Researcher: The target is a plasmid stabilisation system protein from Lachnospiraceae: MTYNLIITETANNALDEIVYYIINKLKNPLAAIDFLNEVQSKYENVCVNPEMYEYVRDQRLAEKGYRKIPVDNYVIFYLVNDEKKEIEIHDVFYCRENYGRFL

The starting nanobody, numbered sequentially along its chain, is: EVQLQASGGGLVQAGGSLRLSCAASGSLSITYTLAWYRQSPGKERELVAKSNVLKIEQADSVKGRFTISNDAAKNTVDLQMNSLKPEDTAVYYCNASPFFGSGDGTNGADVWGQGTQVTVSS

A model of the two together, with the target as the first chain:
């Protein structure tokens, strides 16, 4: 069974900023392409296997059900909505960022 | 909210050229796919060309004649149409959609512009 993917505006904007940085600051459009393909692949996988990734380390967010998908130096936070059969992509952070205060 | 406005249509003789422009009212995400579609009377809307950070695609019927481009200074997505034929007569529409917007479950919203009429006389 494949879950439907729901991506918040916040998560899309975060991905856009990452792509902009790779293309315009790092001058590396091939890396940006690789990053986007990796995200797409991991989104497809999590829609097939919603619980394949670990809970986030922050206990409060983990108790709310937040799990994390690692992509390069970034982590993507998501929730599984089992009632609606949806994967909700909520935000993207640099992996050493203190994200407990943003959710 | 981002809004799109297409312009540049008109009447042109076969073999002529036109440049369509699609102006955005705000900043479009760099990851959006930008596209031009067209619709002739009695037919379904069809893709003409699309562009995103990965690739540019064109319909077979316009390959070699139409070029999609981004003009960051004007905040527009343009369609240069050369060697126009009567069968290119249609209302042309621009579209922006999220990169991850294929399939169901996407929260990103497609944005459509108003159409601009292109008429190619023989």
């Amino acid at each position: 069974m494949t879950y439907n993917l729901i991506i918040t505006e916040t998560a899309n904007n975060a991905l856009d900023e990452i792509v902009y940085y790779i293309i315009n600051k790092l001058k590396n459009p091939l890396a940006a392409i690789d990053f986007l393909n990796e995200v797409q692949s991991k989104y497809e996988n999590v829609c097939v296997n919603p619980e394949m990734y670990e809970y986030v380390r922050d206990q409060r967010l983990a108790e709310k059900g937040y799990r994390k998908i690692p992509v390069d130096n970034y982590v993507i936070f998501y929730l599984v909505n089992d009632e609606k059969k949806e994967i909700e992509i909520h935000d993207v952070f640099y992996c050493r960022e203190n994200y407990g205060r943003f959710l | 909210e981002v809004q799109l406005q297409a312009s540049g249509g008109g009447l042109v003789q076969a073999g002529g050229s036109l440049r369509l422009s699609c102006a955005a009212s705000g900043s479009l995400s760099i990851t959006y796919t930008l596209a031009w579609y067209r619709q002739s009377p009695g037919k379904e809307r069809e893709l003409v060309a699309k562009s995103n950070v990965l690739k540019i695609e064109q319909a077979d019927s316009v390959k070699g004649r139409f070029t999609i481009s981004n003009d960051a200074a004007k905040n527009t997505v343009d369609l240069q149409m050369n060697s126009l034929k009567p069968e290119d007569t249609a209302v042309y529409y621009c579209n922006a959609s999220p990169f991850f917007g294929s399939g169901d479950g996407t929260n990103g919203a497609d944005v459509w512009g108003q159409g601009t009429q292109v008429t190619v006389s023989s």

Modeller: Every structure and binding outcome here is computed rather than measured.

Researcher: Does binding get worse or better with Leu54Tyr, in the binder's CDR2?

Modeller: Worse, the predictions say. Leu54 rests against the target's Ile33, whereas the tyrosine variant has no reliable pose. A larger ring with a polar tip may suit that hydrophobic spot poorly. The starting design remains the parent.

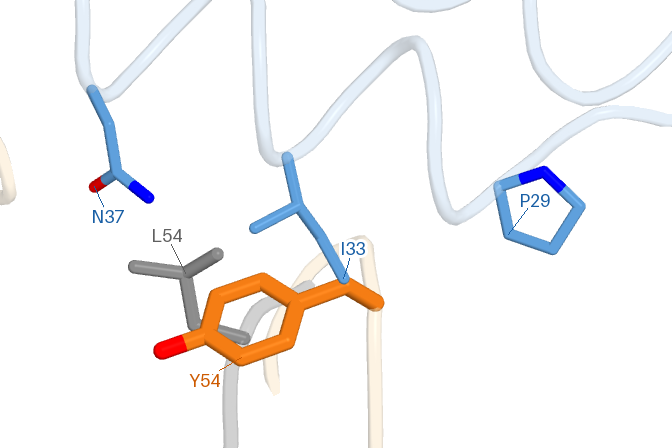
Leu54Tyr, with the old side chain gray, the new one orange, and target residues Pro29, Ile33 and Asn37 blue. These views use one predicted model apiece and draw its polar contacts as dashes; the text counts only contacts that most of the models share.

Researcher: What happens when the binder carries Ser29Lys, in CDR1?

Modeller: Predicted binding improves. Serine hydrogen-bonds to the target's Asp16, while lysine lies against that helix residue. The binder's Thr31 gains another hydrogen bond to Asp16, and its Ile30 stops packing there. The longer side chain may settle the loop more favorably around the aspartate. This variant becomes the parent.

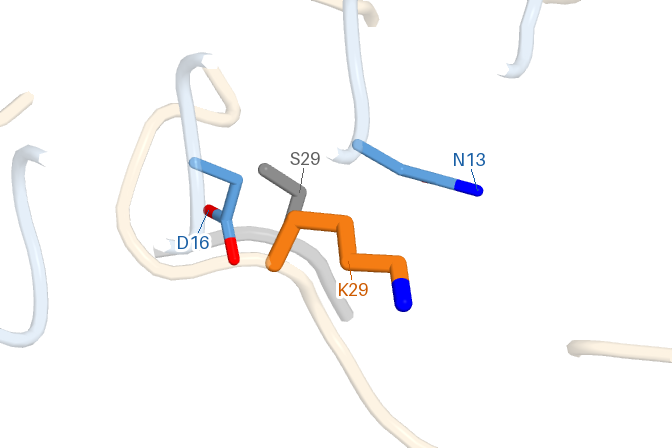
Ser29Lys beside target residues Asn13 and Asp16.

Researcher: Is Thr31Tyr with Phe99Ile expected to keep, gain or lose binding?

Modeller: It is expected to lose a great deal, so neither mutation is kept. In the parent, Thr31 hydrogen-bonds to the target's Asp16 through both backbone and side chain and touches Val19, while Phe99 in CDR3 meets the target's Leu36. The variant cannot be placed confidently. Tyrosine may be too large for the threonine's niche, though either mutation could be responsible.

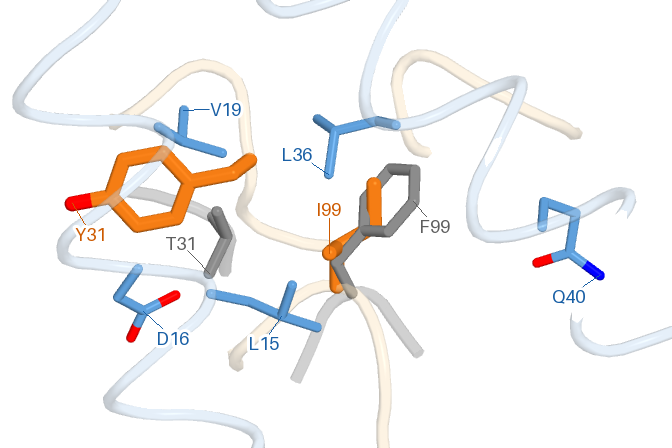
Thr31Tyr and Phe99Ile with target residues Asp16, Val19 and Leu36.

Researcher: Would Ile30Leu, Val53Ile and Asn107Thr together hurt the binder's grip?

Modeller: No, modelled binding holds about steady. Leu30 keeps the backbone bond to the target's Asp16 and the packing against Val19 and Tyr20, but loses Ile23. Ile53 meets the target's Leu36 as valine does, and Thr107 rests on the target's Ile7, which asparagine only grazes. Elsewhere, the binder's Ser102 picks up target Ile6 and its Phe99 leaves Leu36. Gains and losses may cancel, and the parent stays.

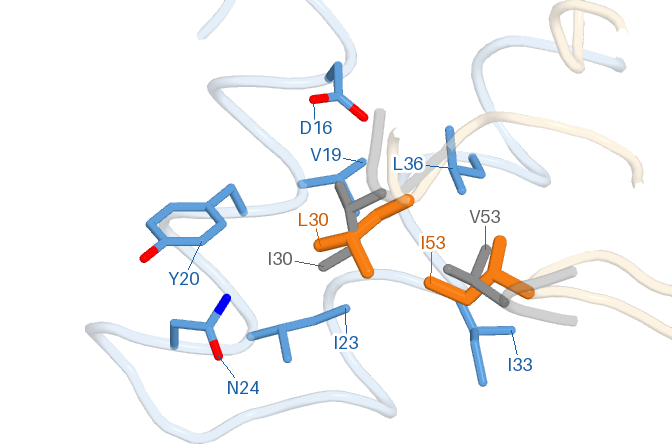
Ile30Leu and Val53Ile with target residues Val19, Tyr20, Ile23 and Leu36.

Researcher: Is binding worse or better when Ile30Leu comes with Phe99Leu and Gly108Glu?

Modeller: Better, by prediction. Leu30 again keeps the target's Asp16, Val19 and Tyr20 while losing Ile23. Leu99 takes over the ring's contact with target Leu36, position 108 has no steady partner before or after, and the binder's Phe100 loses target Ile7. These contacts do not explain the gain, and no single mutation can take the credit. All three enter the parent.

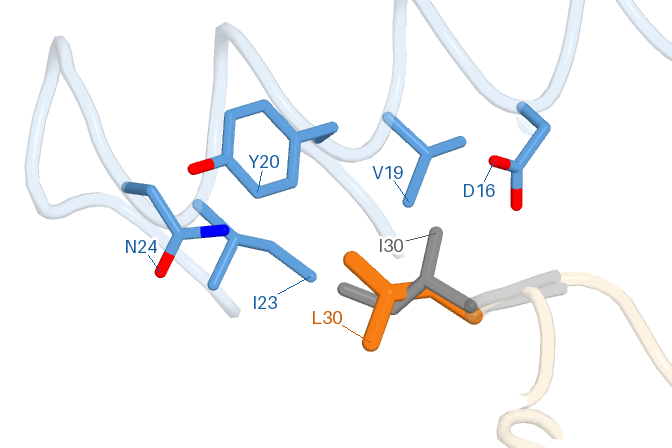
Ile30Leu among target residues Asp16, Val19, Tyr20 and Ile23.

Researcher: What happens to binding with Lys29Leu?

Modeller: It is predicted to stay about level. In this parent, Lys29 hydrogen-bonds to the target's Asn13 and lies against Asp16. Leucine gives up the bond but packs against both residues, which suggests that a positive charge is dispensable here, even beside an aspartate. The parent keeps lysine.

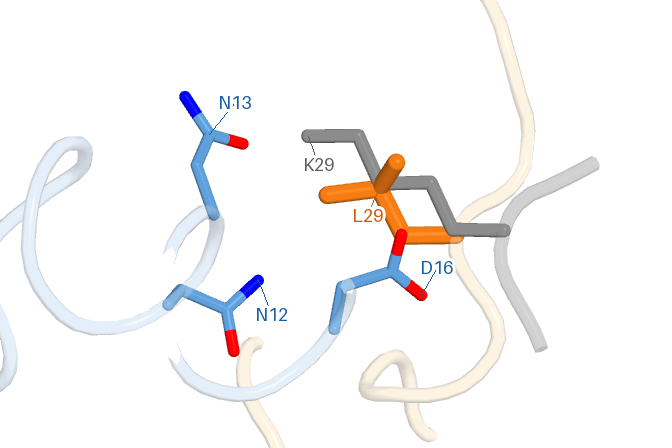
Lys29Leu beside target residues Asn12, Asn13 and Asp16.

Researcher: Should Lys29Arg keep, gain or lose binding?

Modeller: It is expected to lose binding. Arginine makes the same hydrogen bond to the target's Asn13 and the same contact with Asp16, so the contacts leave the loss unexplained. Since neutral leucine is tolerated and arginine fares worse, charge alone seems a poor guide to this position. Lysine stays.

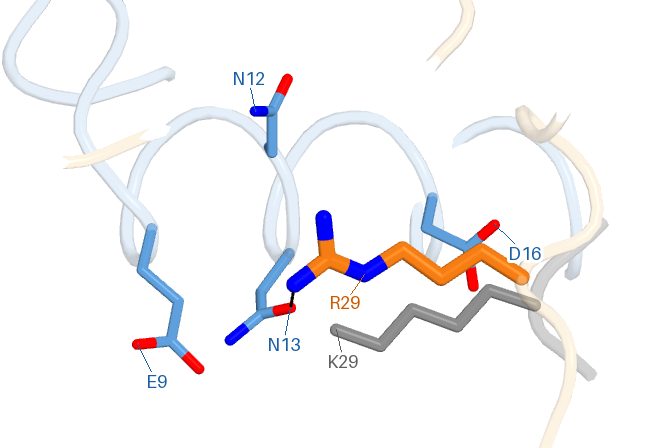
Lys29Arg with target residues Glu9, Asn12, Asn13 and Asp16.

Researcher: Would Leu30Arg, Thr31Phe and Asn107Leu weaken the grip?

Modeller: Yes, predicted binding falls sharply, and no dependable pose emerges. Arginine puts a charge where Leu30 covers the target's Val19 and Tyr20. Phenylalanine adds bulk and removes the hydroxyl that Thr31 offers the target's Asp16. Asn107 only brushes target Ile7 and Asn12, so the CDR1 mutations are the likelier causes, though none is isolated. The parent is unchanged.

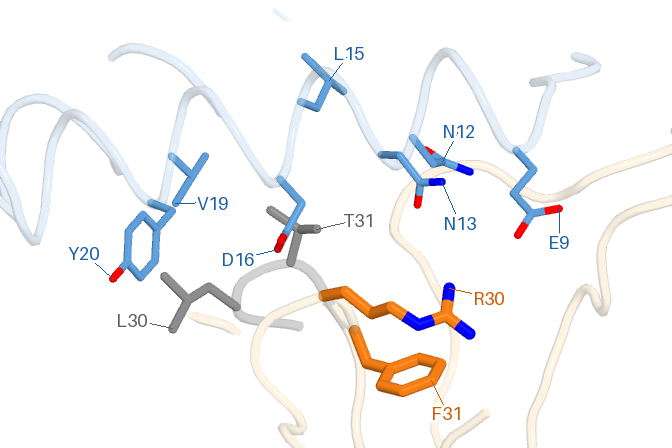
Leu30Arg and Thr31Phe laid onto the parent's pose, near target residues Asp16, Val19 and Tyr20.

Researcher: Does binding get worse or better with Asn52Asp and Gly105Ala?

Modeller: Most likely neither, according to the predictions. Binder positions 52 in CDR2 and 105 in CDR3 have no lasting contact with the target in either form. The neighboring Val53 gains packing against the target's Leu36, without a clear benefit. Neither mutation is carried forward.

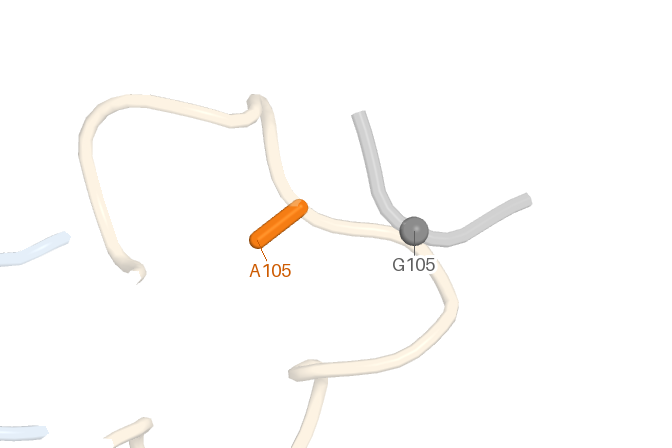
Gly105Ala, with the parent laid onto the new pose and no target residue close enough to draw.

Researcher: What happens when the binder carries Val53Ile and Gly101Ala?

Modeller: Computed binding improves. Val53 only skims the target's Ile33 and Leu36, whereas isoleucine, one carbon larger, packs against Leu36. Ala101, like glycine, hardly reaches target Leu5 and Ile7. The binder's Ser102 and Asp104 now both rest on target Ile6, although Asp104 comes near the like-charged target Glu86. Added packing in both loops plausibly helps, but the mutations' shares cannot be separated, and Val53Ile also appears in an earlier level variant. Both join the parent.

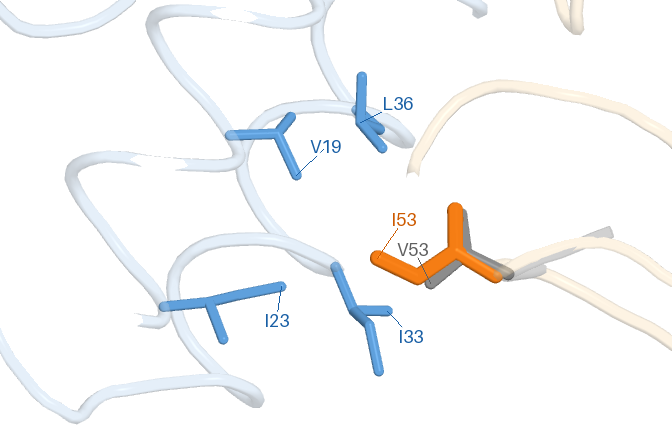
Val53Ile with target residues Val19, Ile23, Ile33 and Leu36.

Researcher: Is Ala101Ser with Asp104Leu likely to keep, gain or lose binding?

Modeller: It is predicted to keep it. Ser101 stays at the fringe of the target's Leu5 and Ile7. Leu104 preserves the contact with target Ile6 and removes the negative charge near Glu86. With no net gain, that repulsion may cost little, unless the serine masks a benefit. The parent stands.

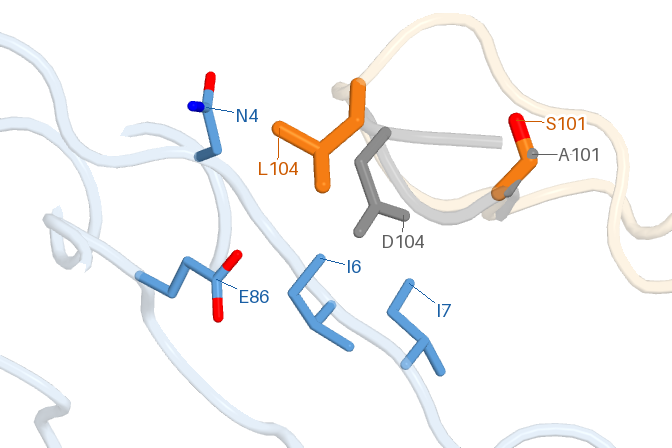
Asp104Leu and Ala101Ser near target residues Ile6, Ile7 and Glu86.

Researcher: Would Thr31Arg, Leu99Lys and Gly103Ile hurt binding?

Modeller: Yes, severely in the predictions, which give no trustworthy pose. In the parent, Thr31 bonds to target Asp16, Leu99 covers target Leu36, and Gly103 makes a backbone-to-backbone hydrogen bond with Leu5 in a target strand. Arginine may crowd the first site, lysine brings charge to a hydrophobic one, and branched isoleucine may distort the backbone pairing. Any of these could contribute, and all are dropped.

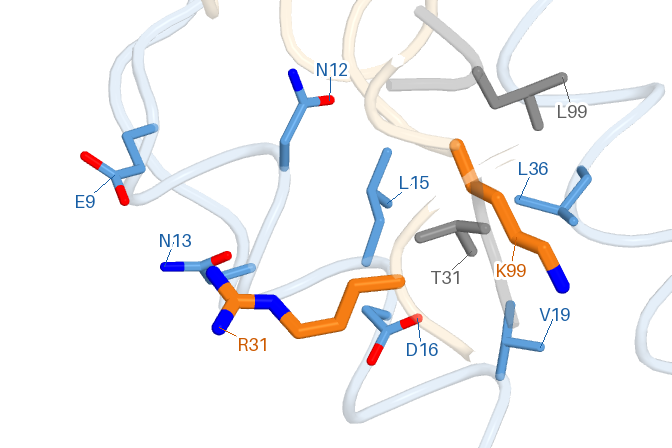
Thr31Arg and Leu99Lys laid onto the parent's pose, near target residues Asp16, Val19 and Leu36.

Researcher: Do Ser97Ala, Thr106Asp and Asp110Asn make binding worse or better?

Modeller: Neither, as modelled. None of these CDR3 positions engages the target steadily, before or after mutation, which may be why their changes in polarity and charge are tolerated. The parent stays as it is.

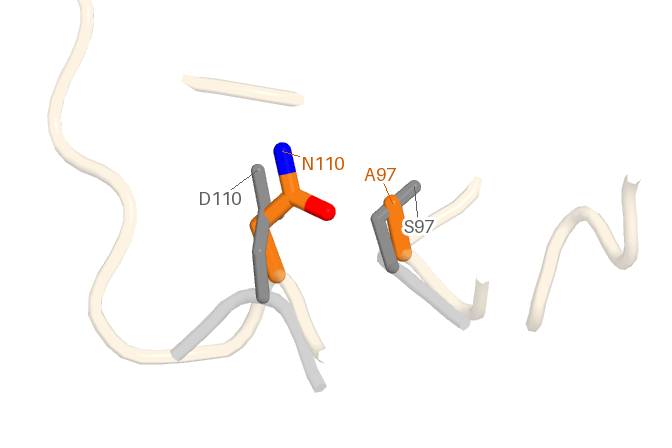
Ser97Ala and Asp110Asn, with no target residue near enough to show.

Researcher: What happens with Lys29Thr, Leu30Pro and Ser102Thr?

Modeller: Predicted binding deteriorates. Thr29 hydrogen-bonds to the target's Asp16 in place of Asn13. Pro30 still touches target Val19 and Tyr20 but loses the backbone bond to Asp16. Thr102 retains serine's contact with target Ile6 and its bond to the Ile7 backbone. Proline has no amide hydrogen to donate, making it the natural suspect, although the other mutations may contribute. None is kept.

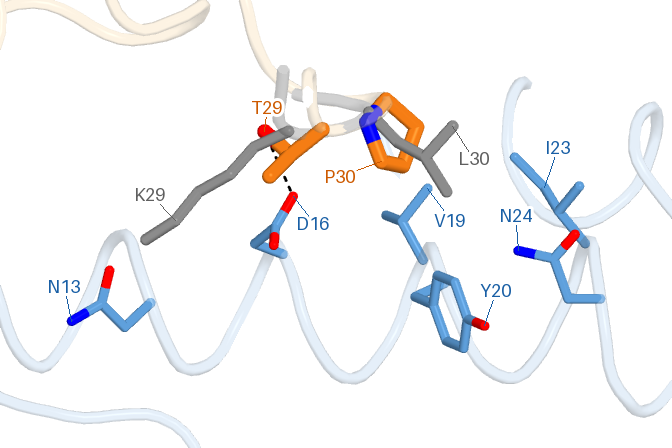
Leu30Pro and Lys29Thr with target residues Asn13, Asp16, Val19 and Tyr20.

Researcher: Should a variant with Leu99Tyr, Phe100Trp and Ser102Tyr keep, gain or lose binding?

Modeller: It is expected to lose heavily. The parent's Phe100 nestles among the target's Leu15, Leu36, Val39, Gln40 and Tyr43, with its backbone bonded to Asn12. On either side, Leu99 meets target Leu36 and Ser102 lies along the target's Ile6 and Ile7. The variant has no convincing placement. Three enlarged side chains may overfill this stretch, but no one of them can be singled out. The parent is retained.

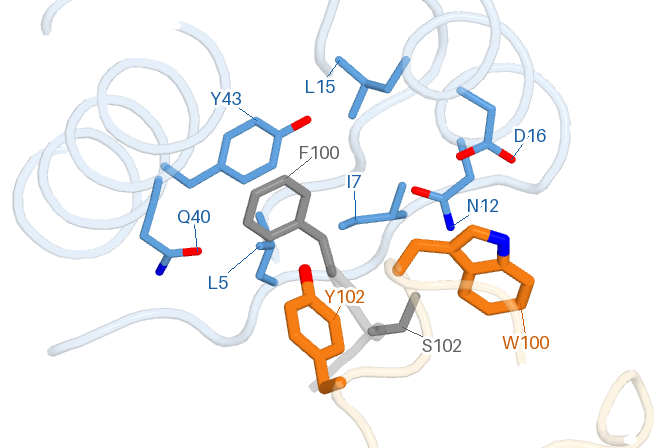
Phe100Trp and Ser102Tyr with target residues Ile7, Asn12, Leu15, Gln40 and Tyr43.

Researcher: Would Lys55Gly loosen the binder's grip?

Modeller: No, computed binding holds about steady. Neither lysine nor glycine makes a persistent target contact at this CDR2 position, so the side chain seems to add little, despite being next to the binder's Leu54. The parent keeps Lys55.

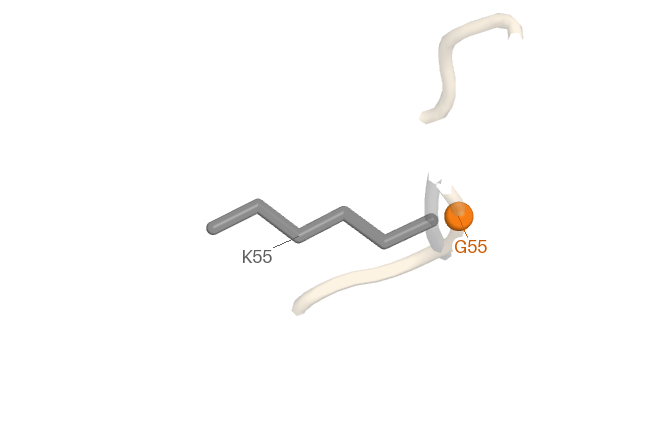
Lys55Gly, with no target residue within drawing range.

Researcher: Is binding worse or better with Thr31Asp and Leu54Val?

Modeller: Far worse, by prediction, with no reliable pose to inspect. Aspartate replaces Thr31's hydrogen-bond donor with a negative charge beside the target's Asp16. Valine shortens the side chain with which Leu54 reaches target Ile33 and Leu36. Repulsion and lost packing are both plausible causes, and neither mutation is adopted.

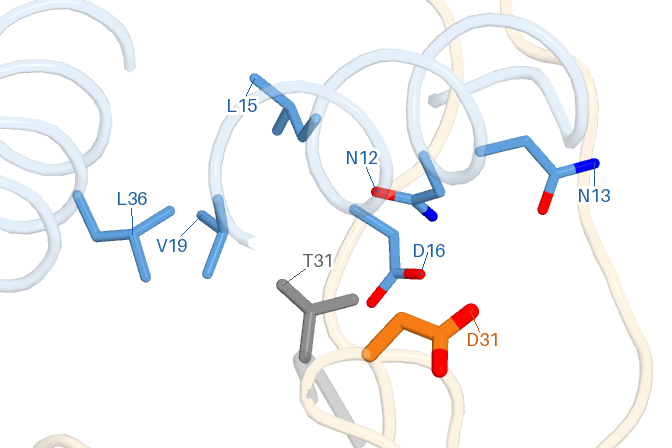
Thr31Asp laid onto the parent's pose, near target residues Leu15, Asp16 and Val19.

Researcher: What happens when the binder carries Thr106Asp alone?

Modeller: Binding is predicted to stay level. Position 106 has no steady target contact as either residue. The binder's Asp104 is no longer close to target Glu86, and again relieving that pairing brings no clear gain, suggesting it is a minor flaw. The parent is unchanged.

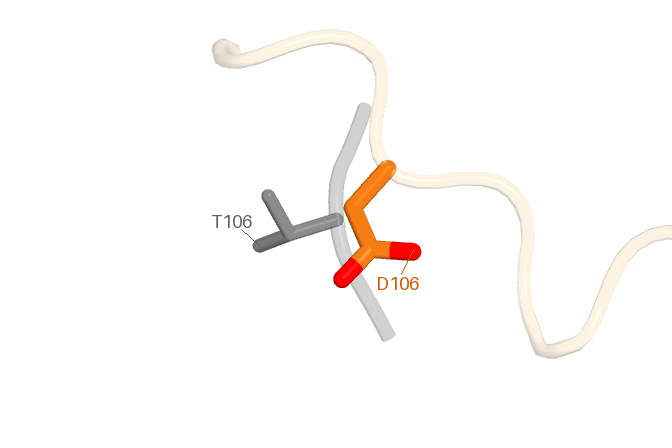
Thr106Asp, with no target residue close enough to appear.

Researcher: Which design is best overall?

Modeller: The one carrying Ser29Lys, Ile30Leu, Val53Ile, Phe99Leu, Gly101Ala and Gly108Glu. Its predicted binding is far better than the starting design's, with moderate confidence in the interface. In this final structure, Glu108 also hydrogen-bonds to the backbone of target Glu9, a contact that is not steady when the mutation first appears.

Its sequence is: EVQLQASGGGLVQAGGSLRLSCAASGSLKLTYTLAWYRQSPGKERELVAKSNILKIEQADSVKGRFTISNDAAKNTVDLQMNSLKPEDTAVYYCNASPLFASGDGTNEADVWGQGTQVTVSS

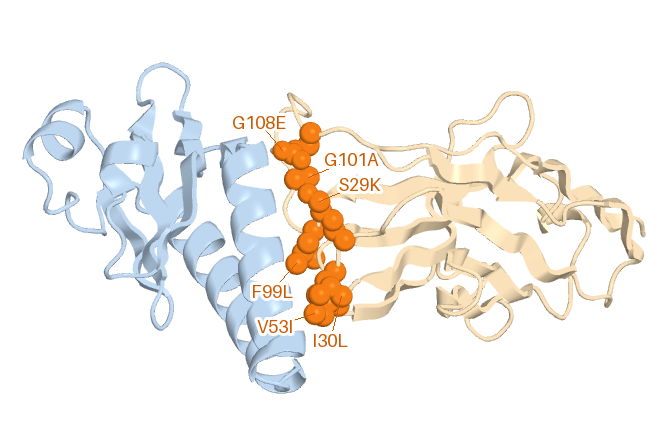
The final complex, with the target pale blue, the binder pale orange, and side chains that differ from the start as orange spheres.

Researcher: What does this target want from a binder?

Modeller: The predictions favor a CDR1 built around the target's Asp16. That means lysine or leucine at binder position 29, an aliphatic residue with a free backbone amide at 30, and the small, hydroxyl-bearing threonine at 31. Every variant replacing Thr31 fares far worse, though each carries other mutations too.

They also favor medium-sized hydrophobic side chains, the binder's Ile53, Leu54 and Leu99, over the target's Ile33 and Leu36, with binder Phe100 seated against the helical surface. Along the target's strand from Leu5 to Ile7, the favored design keeps a small Ser102 and Gly103 bonding to the backbone.

The predictions argue against arginine at 29 and tyrosine at 54. Less certainly, because the evidence comes from combined mutations, they disfavor proline at 30, charge at 30 or 99, bulk or charge at 31, and larger side chains at 100, 102 and 103. Mutations at binder positions without steady contacts, such as 52, 55 and 106, mostly leave predicted binding where it is.